# Mutating a nanobody against an anti-sigma factor antagonist

The starting design is a 124-residue nanobody that rests all three binding loops (CDRs) on a mostly helical face of its target, an anti-sigma factor antagonist from Streptomycetaceae. Every structure and binding effect here is predicted; none is measured.

Target: MTDDVRLSVGETSGPLAVARLDGELDMMSAPEVYVRATELLESHPHLVLDLSGVTFCDSTGFNVLLRLRRRVLEAEGWLALAAPPPKVGQLLALTGTEDVFAVYDSPAAAVAAHPGDDAGTTAAPRDTGRP

Starting nanobody: ELQLVESGGGLVQAGGSLTVSCAASGRTFGIDHLGWSRQAPGKERELVAGIYINGGAAYADSVKGRFTISRDNAKNTLYLQMNSLKPEDTAMYYCAADGFDILNLRIDPDGDRWGQGTQVTVSG

Computed backbone of the complex, before any changes:
């Protein structure tokens, strides 16, 4: 059992959860990260994954993101990556998946972009008109 | 749900060629990573080829230069063209959409979403 990677759940809003991944995402940590994230998806199929705390990512760790994306789509949810470090960006380009993930500079930007969420009640373009 | 059906296997002479196919139903492959694995009697299943969303391919050393993976997204079909076949290529061949790691040529620990397989037997 390793503690060198952590998935911490931050804000939740209905089906949406914001979670942060801290530490090294690699062959040693990937199984536990996958299990923890898929448990979160059981009640929150829309996930913003904050990668700003990821200090190392190899190809095995990156594969966890692809596996999670598949699980999110099976749950008819939405996955966004926030603040990916340069190595994750390089792996996205290598695999041709940079258009596959919704990628944002921050968790706040990802939450603001979430489709069908009630997060934009004041600034969103929803019915500023009234009948 | 995604369902996968492999076809095109058969008996072929050493040095011959064969193409196996994998058709998806339930949904399209879309942007999935796609791959072929094989399992010979008494051996562990091994990933032999994978194809990235951008069309780039990776191959196991044992098949490089002889096998070509390709995908036709319009037909929702994955192919493996096998040339210069050897008796050691005899195996059940399986396809998958996800459940494996192309970069490391490795099947994921919970990667069990493979089809029923198609048998390729190379004689001589």
């Amino acid at each position: 059992m390793t503690d060198d990677v952590r998935l911490s759940v931050g804000e939740t809003s209905g089906p949406l959860a914001v979670a942060r991944l801290d530490g090294e995402l690699d062959m040693m940590s990937a199984p536990e990260v996958y299990v923890r994230a898929t448990e979160l998806l059981e009640s929150h199929p829309h996930l913003v994954l904050d990668l700003s705390g990821v200090t190392f990512c190899d190809s095995t760790g990156f594969n966890v993101l692809l596996r999670l994306r598949r699980r999110v789509l099976e749950a008819e949810g939405w996955l966004a990556l926030a603040a990916p470090p340069p190595k994750v960006g390089q792996l996205l380009a290598l695999t041709g998946t940079e258009d596959v993930f919704a990628v944002y500079d921050s968790p706040a930007a990802a939450v603001a972009a979430h489709p069908g969420d009630d997060a934009g009640t004041t600034a969103a373009p929803r019915d500023t008109g009234r009948p | 749900e995604l369902q996968l059906v492999e076809s095109g296997g058969g008996l072929v002479q050493a040095g011959g060629s064969l193409t196996v196919s994998c058709a998806a139903s339930g949904r399209t492959f879309g942007i999935d990573h796609l791959g072929w694995s094989r399992q010979a009697p008494g051996k562990e299943r091994e990933l032999v080829a994978g194809i990235y969303i951008n069309g780039g391919a990776a191959y196991a050393d044992s098949v490089k230069g002889r096998f070509t993976i390709s995908r036709d997204n319009a037909k929702n079909t994955l192919y493996l063209q096998m040339n210069s076949l050897k008796p050691e290529d005899t195996a059940m061949y399986y396809c998958a959409a996800d459940g494996f790691d192309i970069l490391n040529l490795r099947i994921d620990p919970d990667g069990d979403r493979w089809g029923q397989g198609t048998q390729v037997t190379v004689s001589g």

Numbering is sequential along each chain, not by an antibody scheme. In CDR1, His33 lies against target Leu66, while CDR2's Tyr52 and Asn54 meet target Thr95 and Gly96. In CDR3, Leu103 nestles against target Ser59, Leu94 and Thr95, Asn104 and Arg106 hydrogen-bond to target Thr60, and Asp110 forms a salt bridge with target Arg67. Each candidate is compared with the parent, the best design so far.

1. Looking at leucine in place of Asn54 and Asp110, tryptophan in place of Asp108 and alanine in place of Arg113, the predicted binding verdict is unfavorable. Both CDR3 aspartates sit near target Arg67 in the parent. Losing their charge may outweigh any relief from removing Arg113 beside the like-charged target Arg70, but the candidate has no reliable pose to confirm this.

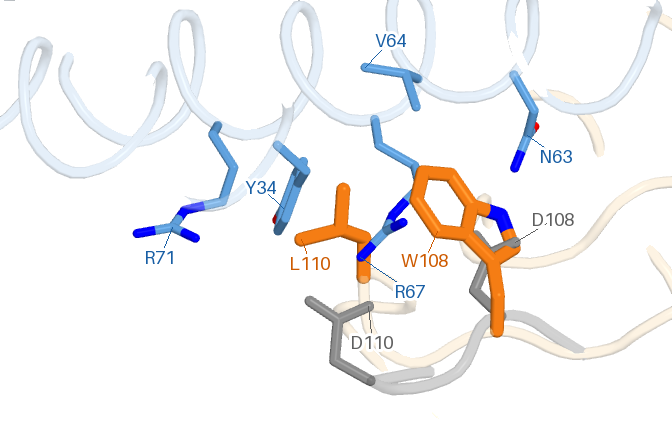
Tryptophan in place of Asp108 and leucine in place of Asp110, overlaid on the parent's pose near target Asn63 and Arg67, with old side chains gray, new ones orange and target residues blue. In every panel, a dashed line is a polar contact in that particular model; the text goes by what most predictions agree on, which may be fewer bonds.

2. This mutant has arginine in place of Tyr52 and Ile53, valine in place of Ala97 and leucine in place of Pro109; predicted binding is diminished. The parent's Tyr52 lays its ring against target Thr95, a contact that a flexible, charged arginine may reproduce poorly. The new contacts are uncertain.

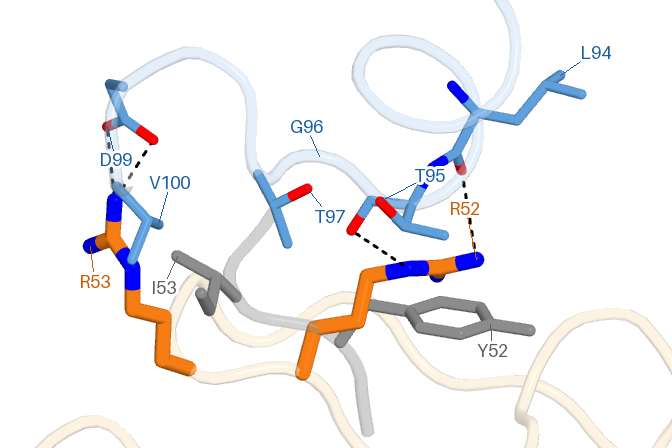
Arginine in place of Tyr52 and Ile53, near target Thr95 and Val100.

3. The binder bearing glutamate in place of Tyr52, arginine in place of Ile53 and Asn104, and tryptophan in place of Arg106 is predicted to underperform the parent. Besides altering CDR2, it replaces the CDR3 side chains that hydrogen-bond to target Ser59 and Thr60. No clear pose emerges, and either loop could be responsible.

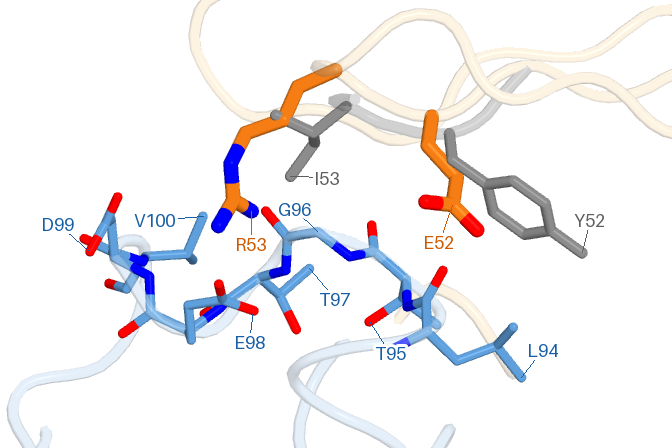
Glutamate in place of Tyr52 and arginine in place of Ile53, overlaid on the parent's pose near target Thr95 and Val100.

4. Swapping in isoleucine in place of Gly30 and asparagine in place of Tyr52 is expected to make a stronger binder. Asn52 touches target Gly96 as well as Thr95, while position 30 still makes no lasting contact. The nanobody shifts, bringing Phe29 onto target Leu73 and Asp32 into a salt bridge with target Arg69, at the cost of some CDR3 contacts. The gain may come from this repositioning, and the candidate becomes the parent.

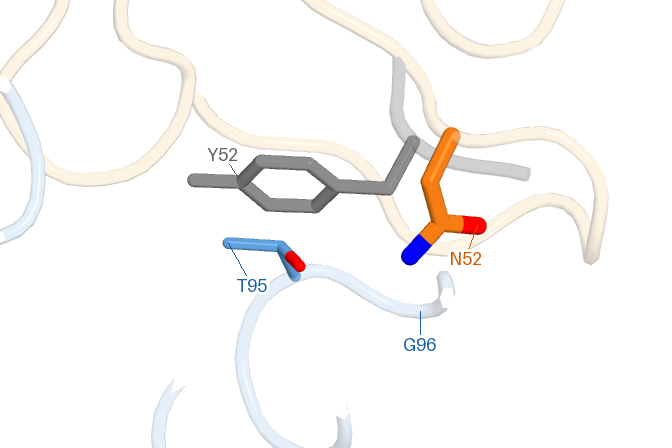
Asparagine in place of Tyr52, beside target Thr95 and Gly96.

5. The variant with aspartate in place of Arg27 and serine in place of Ile102, set against the parent, is a far weaker binder in the prediction. Arg27 pairs with target Glu74, which aspartate could repel, and serine offers less nonpolar surface to target Thr95 than Ile102 does. Without a dependable pose, both explanations remain tentative.

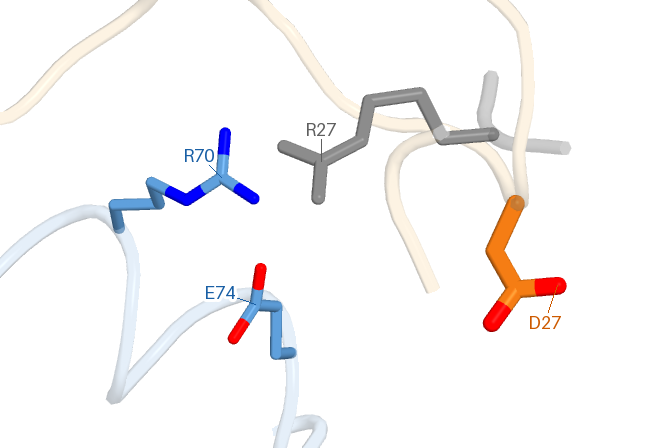
Aspartate in place of Arg27, overlaid on the parent's pose near target Arg70 and Glu74.

6. For glutamine in place of Leu103 and threonine in place of Asp108, the computed verdict is strongly unfavorable. The candidate cannot be placed reliably. Glutamine's polar amide probably suits the patch at target Leu94 and Thr95 less well than leucine, and threonine may not keep Asp108's hydrogen bond to target Asn63.

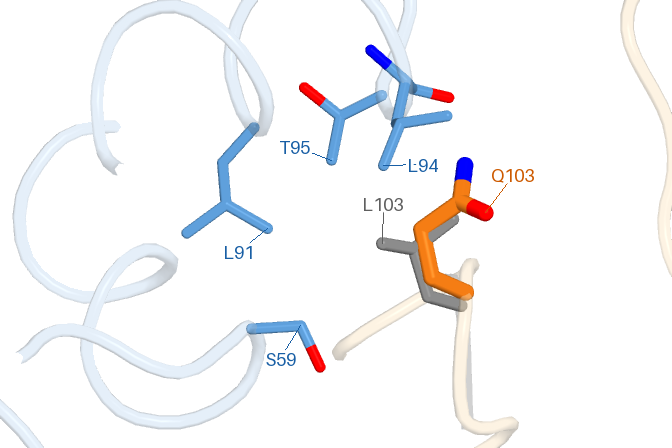
Glutamine in place of Leu103, overlaid on the parent's pose near target Ser59, Leu91, Leu94 and Thr95.

7. This mutant carries asparagine in place of Asp32 and methionine in place of His33; modelled binding is diminished. Both parent residues touch target Leu66. Neutral asparagine cannot form the salt bridge to target Arg69, and methionine cannot reproduce histidine's hydrogen bond to the backbone of target Thr95. Either loss could matter, though the new pose is unresolved.

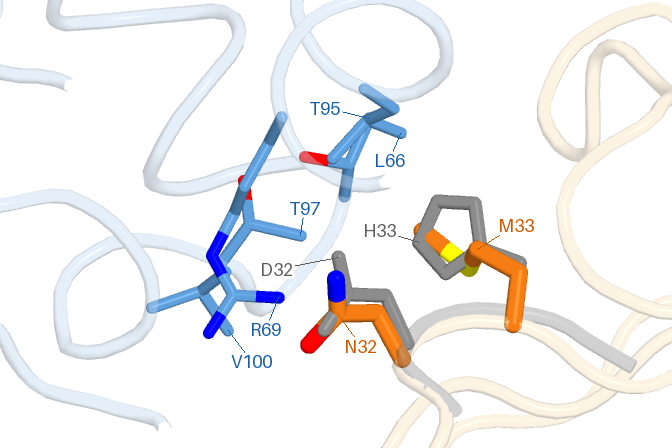
Asparagine in place of Asp32 and methionine in place of His33, near target Leu66, Arg69 and Thr95.

8. The binder bearing tryptophan in place of Ala97 and glutamate in place of Asp108 is predicted to fall far below the parent. Ala97 only grazes target Arg70, yet a bulky indole may crowd the base of CDR3. Glutamate keeps the charge but could overshoot the hydrogen bond to target Asn63. No trustworthy pose separates these possibilities.

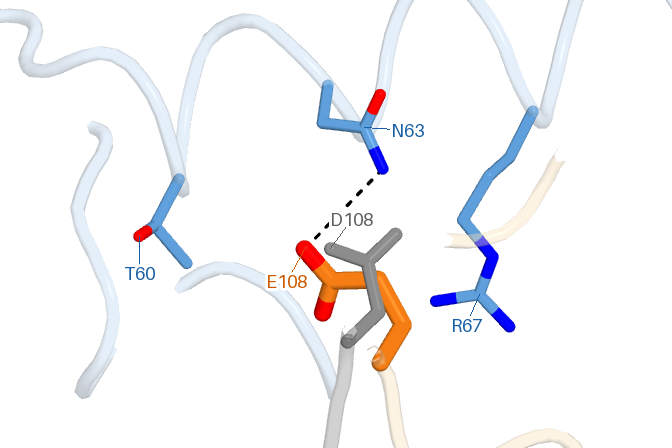
Glutamate in place of Asp108, near target Thr60, Asn63 and Arg67.

9. Putting tyrosine in place of Asp98, lysine in place of Asp101 and glutamine in place of Leu103 is expected to leave a much weaker binder. The parent's Asp101 hydrogen-bonds to target Ser59 and Thr60, including the latter's backbone, and lysine's charged amine cannot accept such bonds. Leu103's nonpolar contact is again at risk, although the candidate's placement is uncertain.

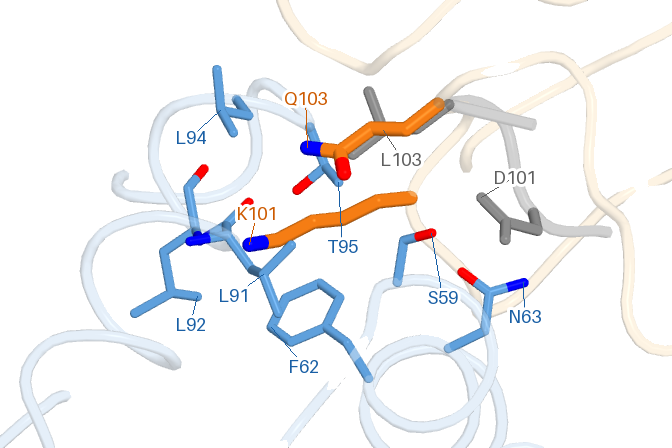
Lysine in place of Asp101 and glutamine in place of Leu103, overlaid on the parent's pose near target Ser59, Asn63 and Leu94.

10. The variant with asparagine in place of Asp32, methionine in place of His33, tyrosine in place of Asn52 and isoleucine in place of Phe100 is predicted to bind more weakly than the parent. CDR1 still touches target Leu66 but loses its salt bridge to target Arg69 and its hydrogen bond to target Thr95, plausibly explaining the decline. Position 100 keeps its hydrogen bond to target Asn63, which runs through the nanobody's backbone.

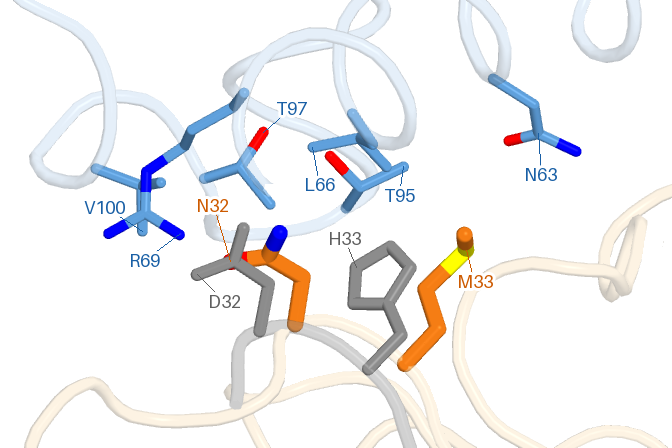
Asparagine in place of Asp32 and methionine in place of His33, with target Asn63, Leu66 and Arg69.

11. Looking at tyrosine in place of Ile53 and methionine in place of Pro109, the predicted verdict is strongly unfavorable. A broad ring may not fit where Ile53 meets target Val100. Pro109 only brushes target Met27, but its rigidity could help shape CDR3. The candidate settles into no convincing pose.

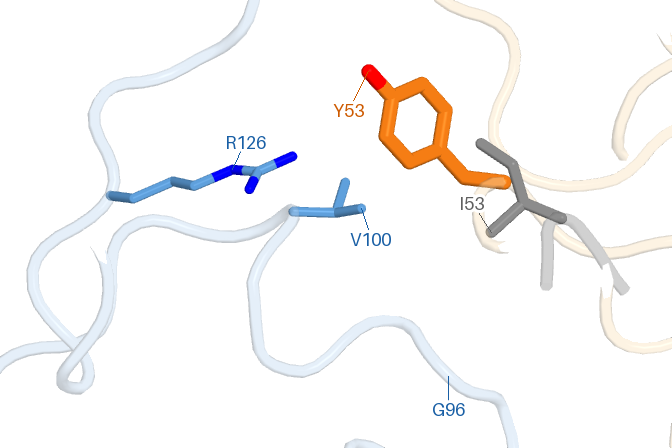
Tyrosine in place of Ile53, near target Gly96, Val100 and Arg126.

12. This mutant has tyrosine in place of Arg27, methionine in place of His33 and asparagine in place of Gly99; computed binding is enhanced. Tyr27 makes no steady contact, so both the salt bridge to target Glu74 and a possible repulsion from target Arg70 disappear. Met33 lies against target Leu66 and Thr95 without histidine's hydrogen bond, and Asn99, like glycine, hardly reaches target Asn63. These contacts do not clearly explain the gain. All three mutations pass into the new parent.

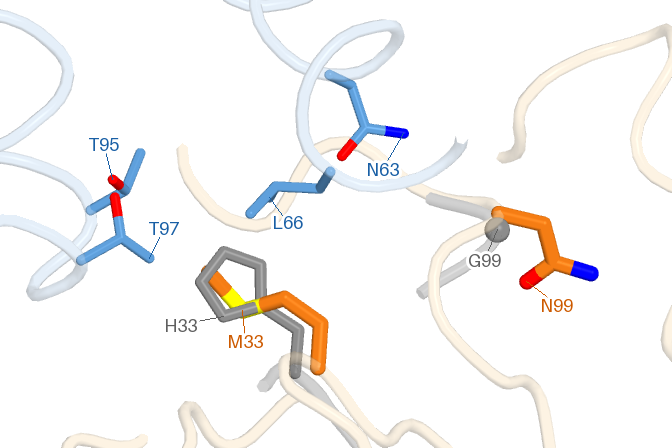
Methionine in place of His33 and asparagine in place of Gly99, near target Asn63, Leu66 and Thr95.

13. The binder bearing tyrosine in place of both Phe29 and Asn52 is predicted to underperform the parent by a wide margin. Tyr29 adds a hydrogen bond to target Glu74, while Tyr52 gives up one to the backbone of target Thr95. The pose shifts, taking Leu2 off target Arg70 and Met33 off target Thr95. An added hydrogen bond is no guarantee of a better interface.

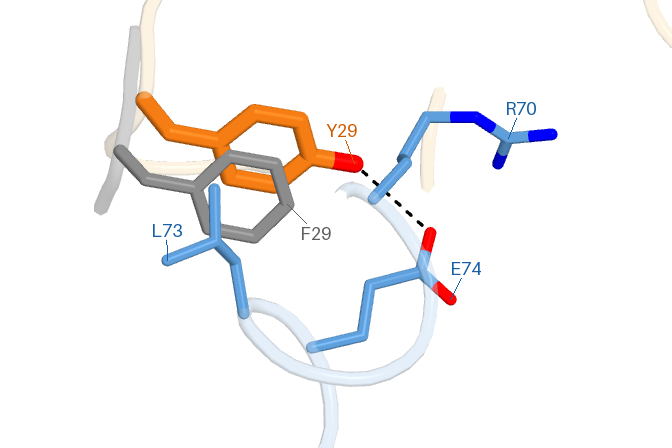
Tyrosine in place of Phe29, beside target Arg70, Leu73 and Glu74.

14. Putting asparagine in place of Asp32, tyrosine in place of Asn52 and Arg113, and glycine in place of Asn99 is expected to weaken binding greatly. The salt bridge to target Arg69 becomes a hydrogen bond, and CDR2 loses its bonds to the backbone of target Thr95 and Gly96. Tyr113 removes a positive charge near target Arg70 and Arg71 but forfeits a salt bridge to target Glu74. These losses probably add up.

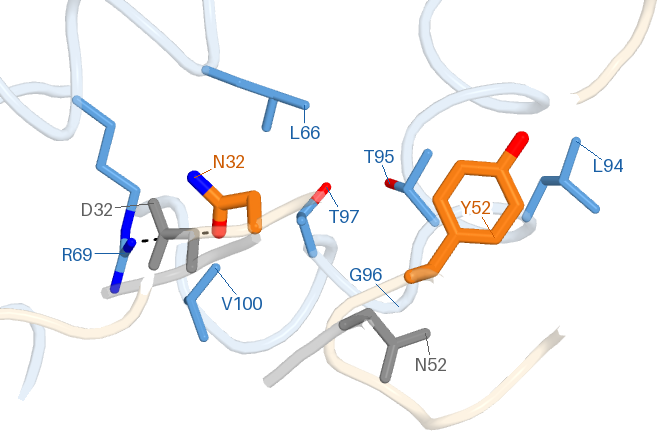
Asparagine in place of Asp32 and tyrosine in place of Asn52, near target Arg69, Leu94 and Thr95.

15. The variant with tyrosine in place of Asn52, arginine in place of Ile53, valine in place of Gly56 and glycine in place of Asn99, set against the parent, is predicted to be a far stronger binder. In a shifted pose, Arg53 keeps the contact with target Val100, extends over target Gly96 and Thr97, and forms a salt bridge with target Asp127, despite the nearby target Arg69. Tyr52 trades a hydrogen bond for packing on target Thr95, Asn54 moves its bond to the backbone of target Leu94, and Val56 skims that same leucine. Candidate 14 shares Tyr52 and Gly99, which suggests that Arg53 or Val56 matters here, though neither is isolated. All four mutations are kept.

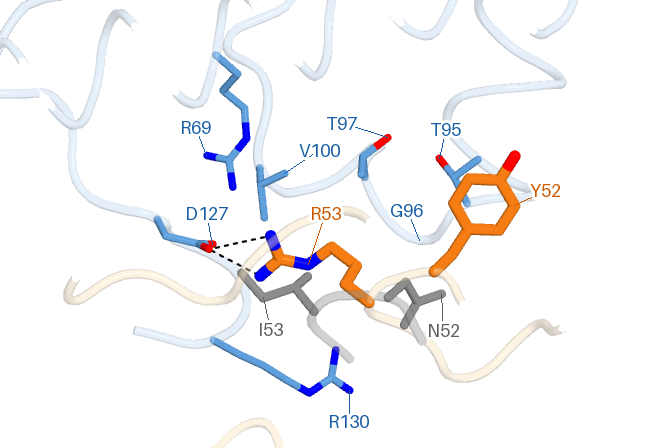
Arginine in place of Ile53 and tyrosine in place of Asn52, with target Arg69, Thr95, Val100 and Asp127.

Candidate 15 is the best design overall, with a confidently modelled interface and far better predicted binding than the start. It differs from the start by Tyr27, Ile30, Met33, Arg53 and Val56.

Final nanobody: ELQLVESGGGLVQAGGSLTVSCAASGYTFIIDMLGWSRQAPGKERELVAGIYRNGVAAYADSVKGRFTISRDNAKNTLYLQMNSLKPEDTAMYYCAADGFDILNLRIDPDGDRWGQGTQVTVSG

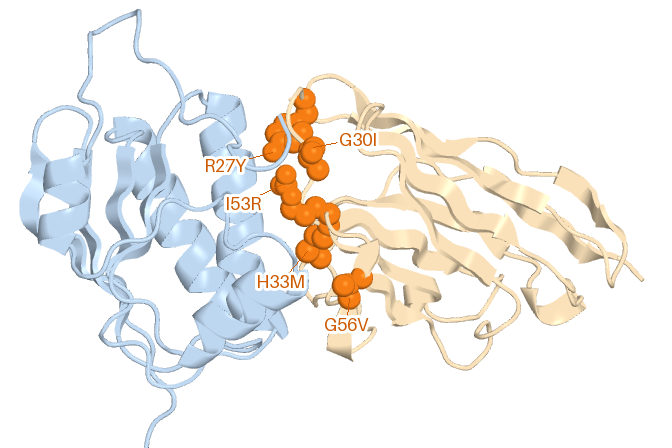
The final complex, with the target pale blue, the nanobody pale orange and side chains that differ from the start as orange spheres.

The predictions favor acidic side chains facing the target's helical arginines: Asp32 against target Arg69, and Asp98 against target Arg67 and Arg70. They favor short polar groups, Asp101 and Asn104, at the patch formed by target Ser59 and Thr60. Nonpolar and aromatic side chains supply the packing, with Leu103 on target Leu94, Met33 on target Leu66, Phe29 on target Leu73 and Tyr27 across target Arg70 and Glu74. In CDR2, the best combination sets Tyr52 on target Thr95 and reaches target Asp127 with a long, positive Arg53.

Context matters, since Met33, Tyr52 and Arg53 also appear in losing candidates. The predictions argue against neutralizing Asp32, making Leu103 polar or replacing Asp108, as every candidate that does so fares worse, although always alongside other mutations.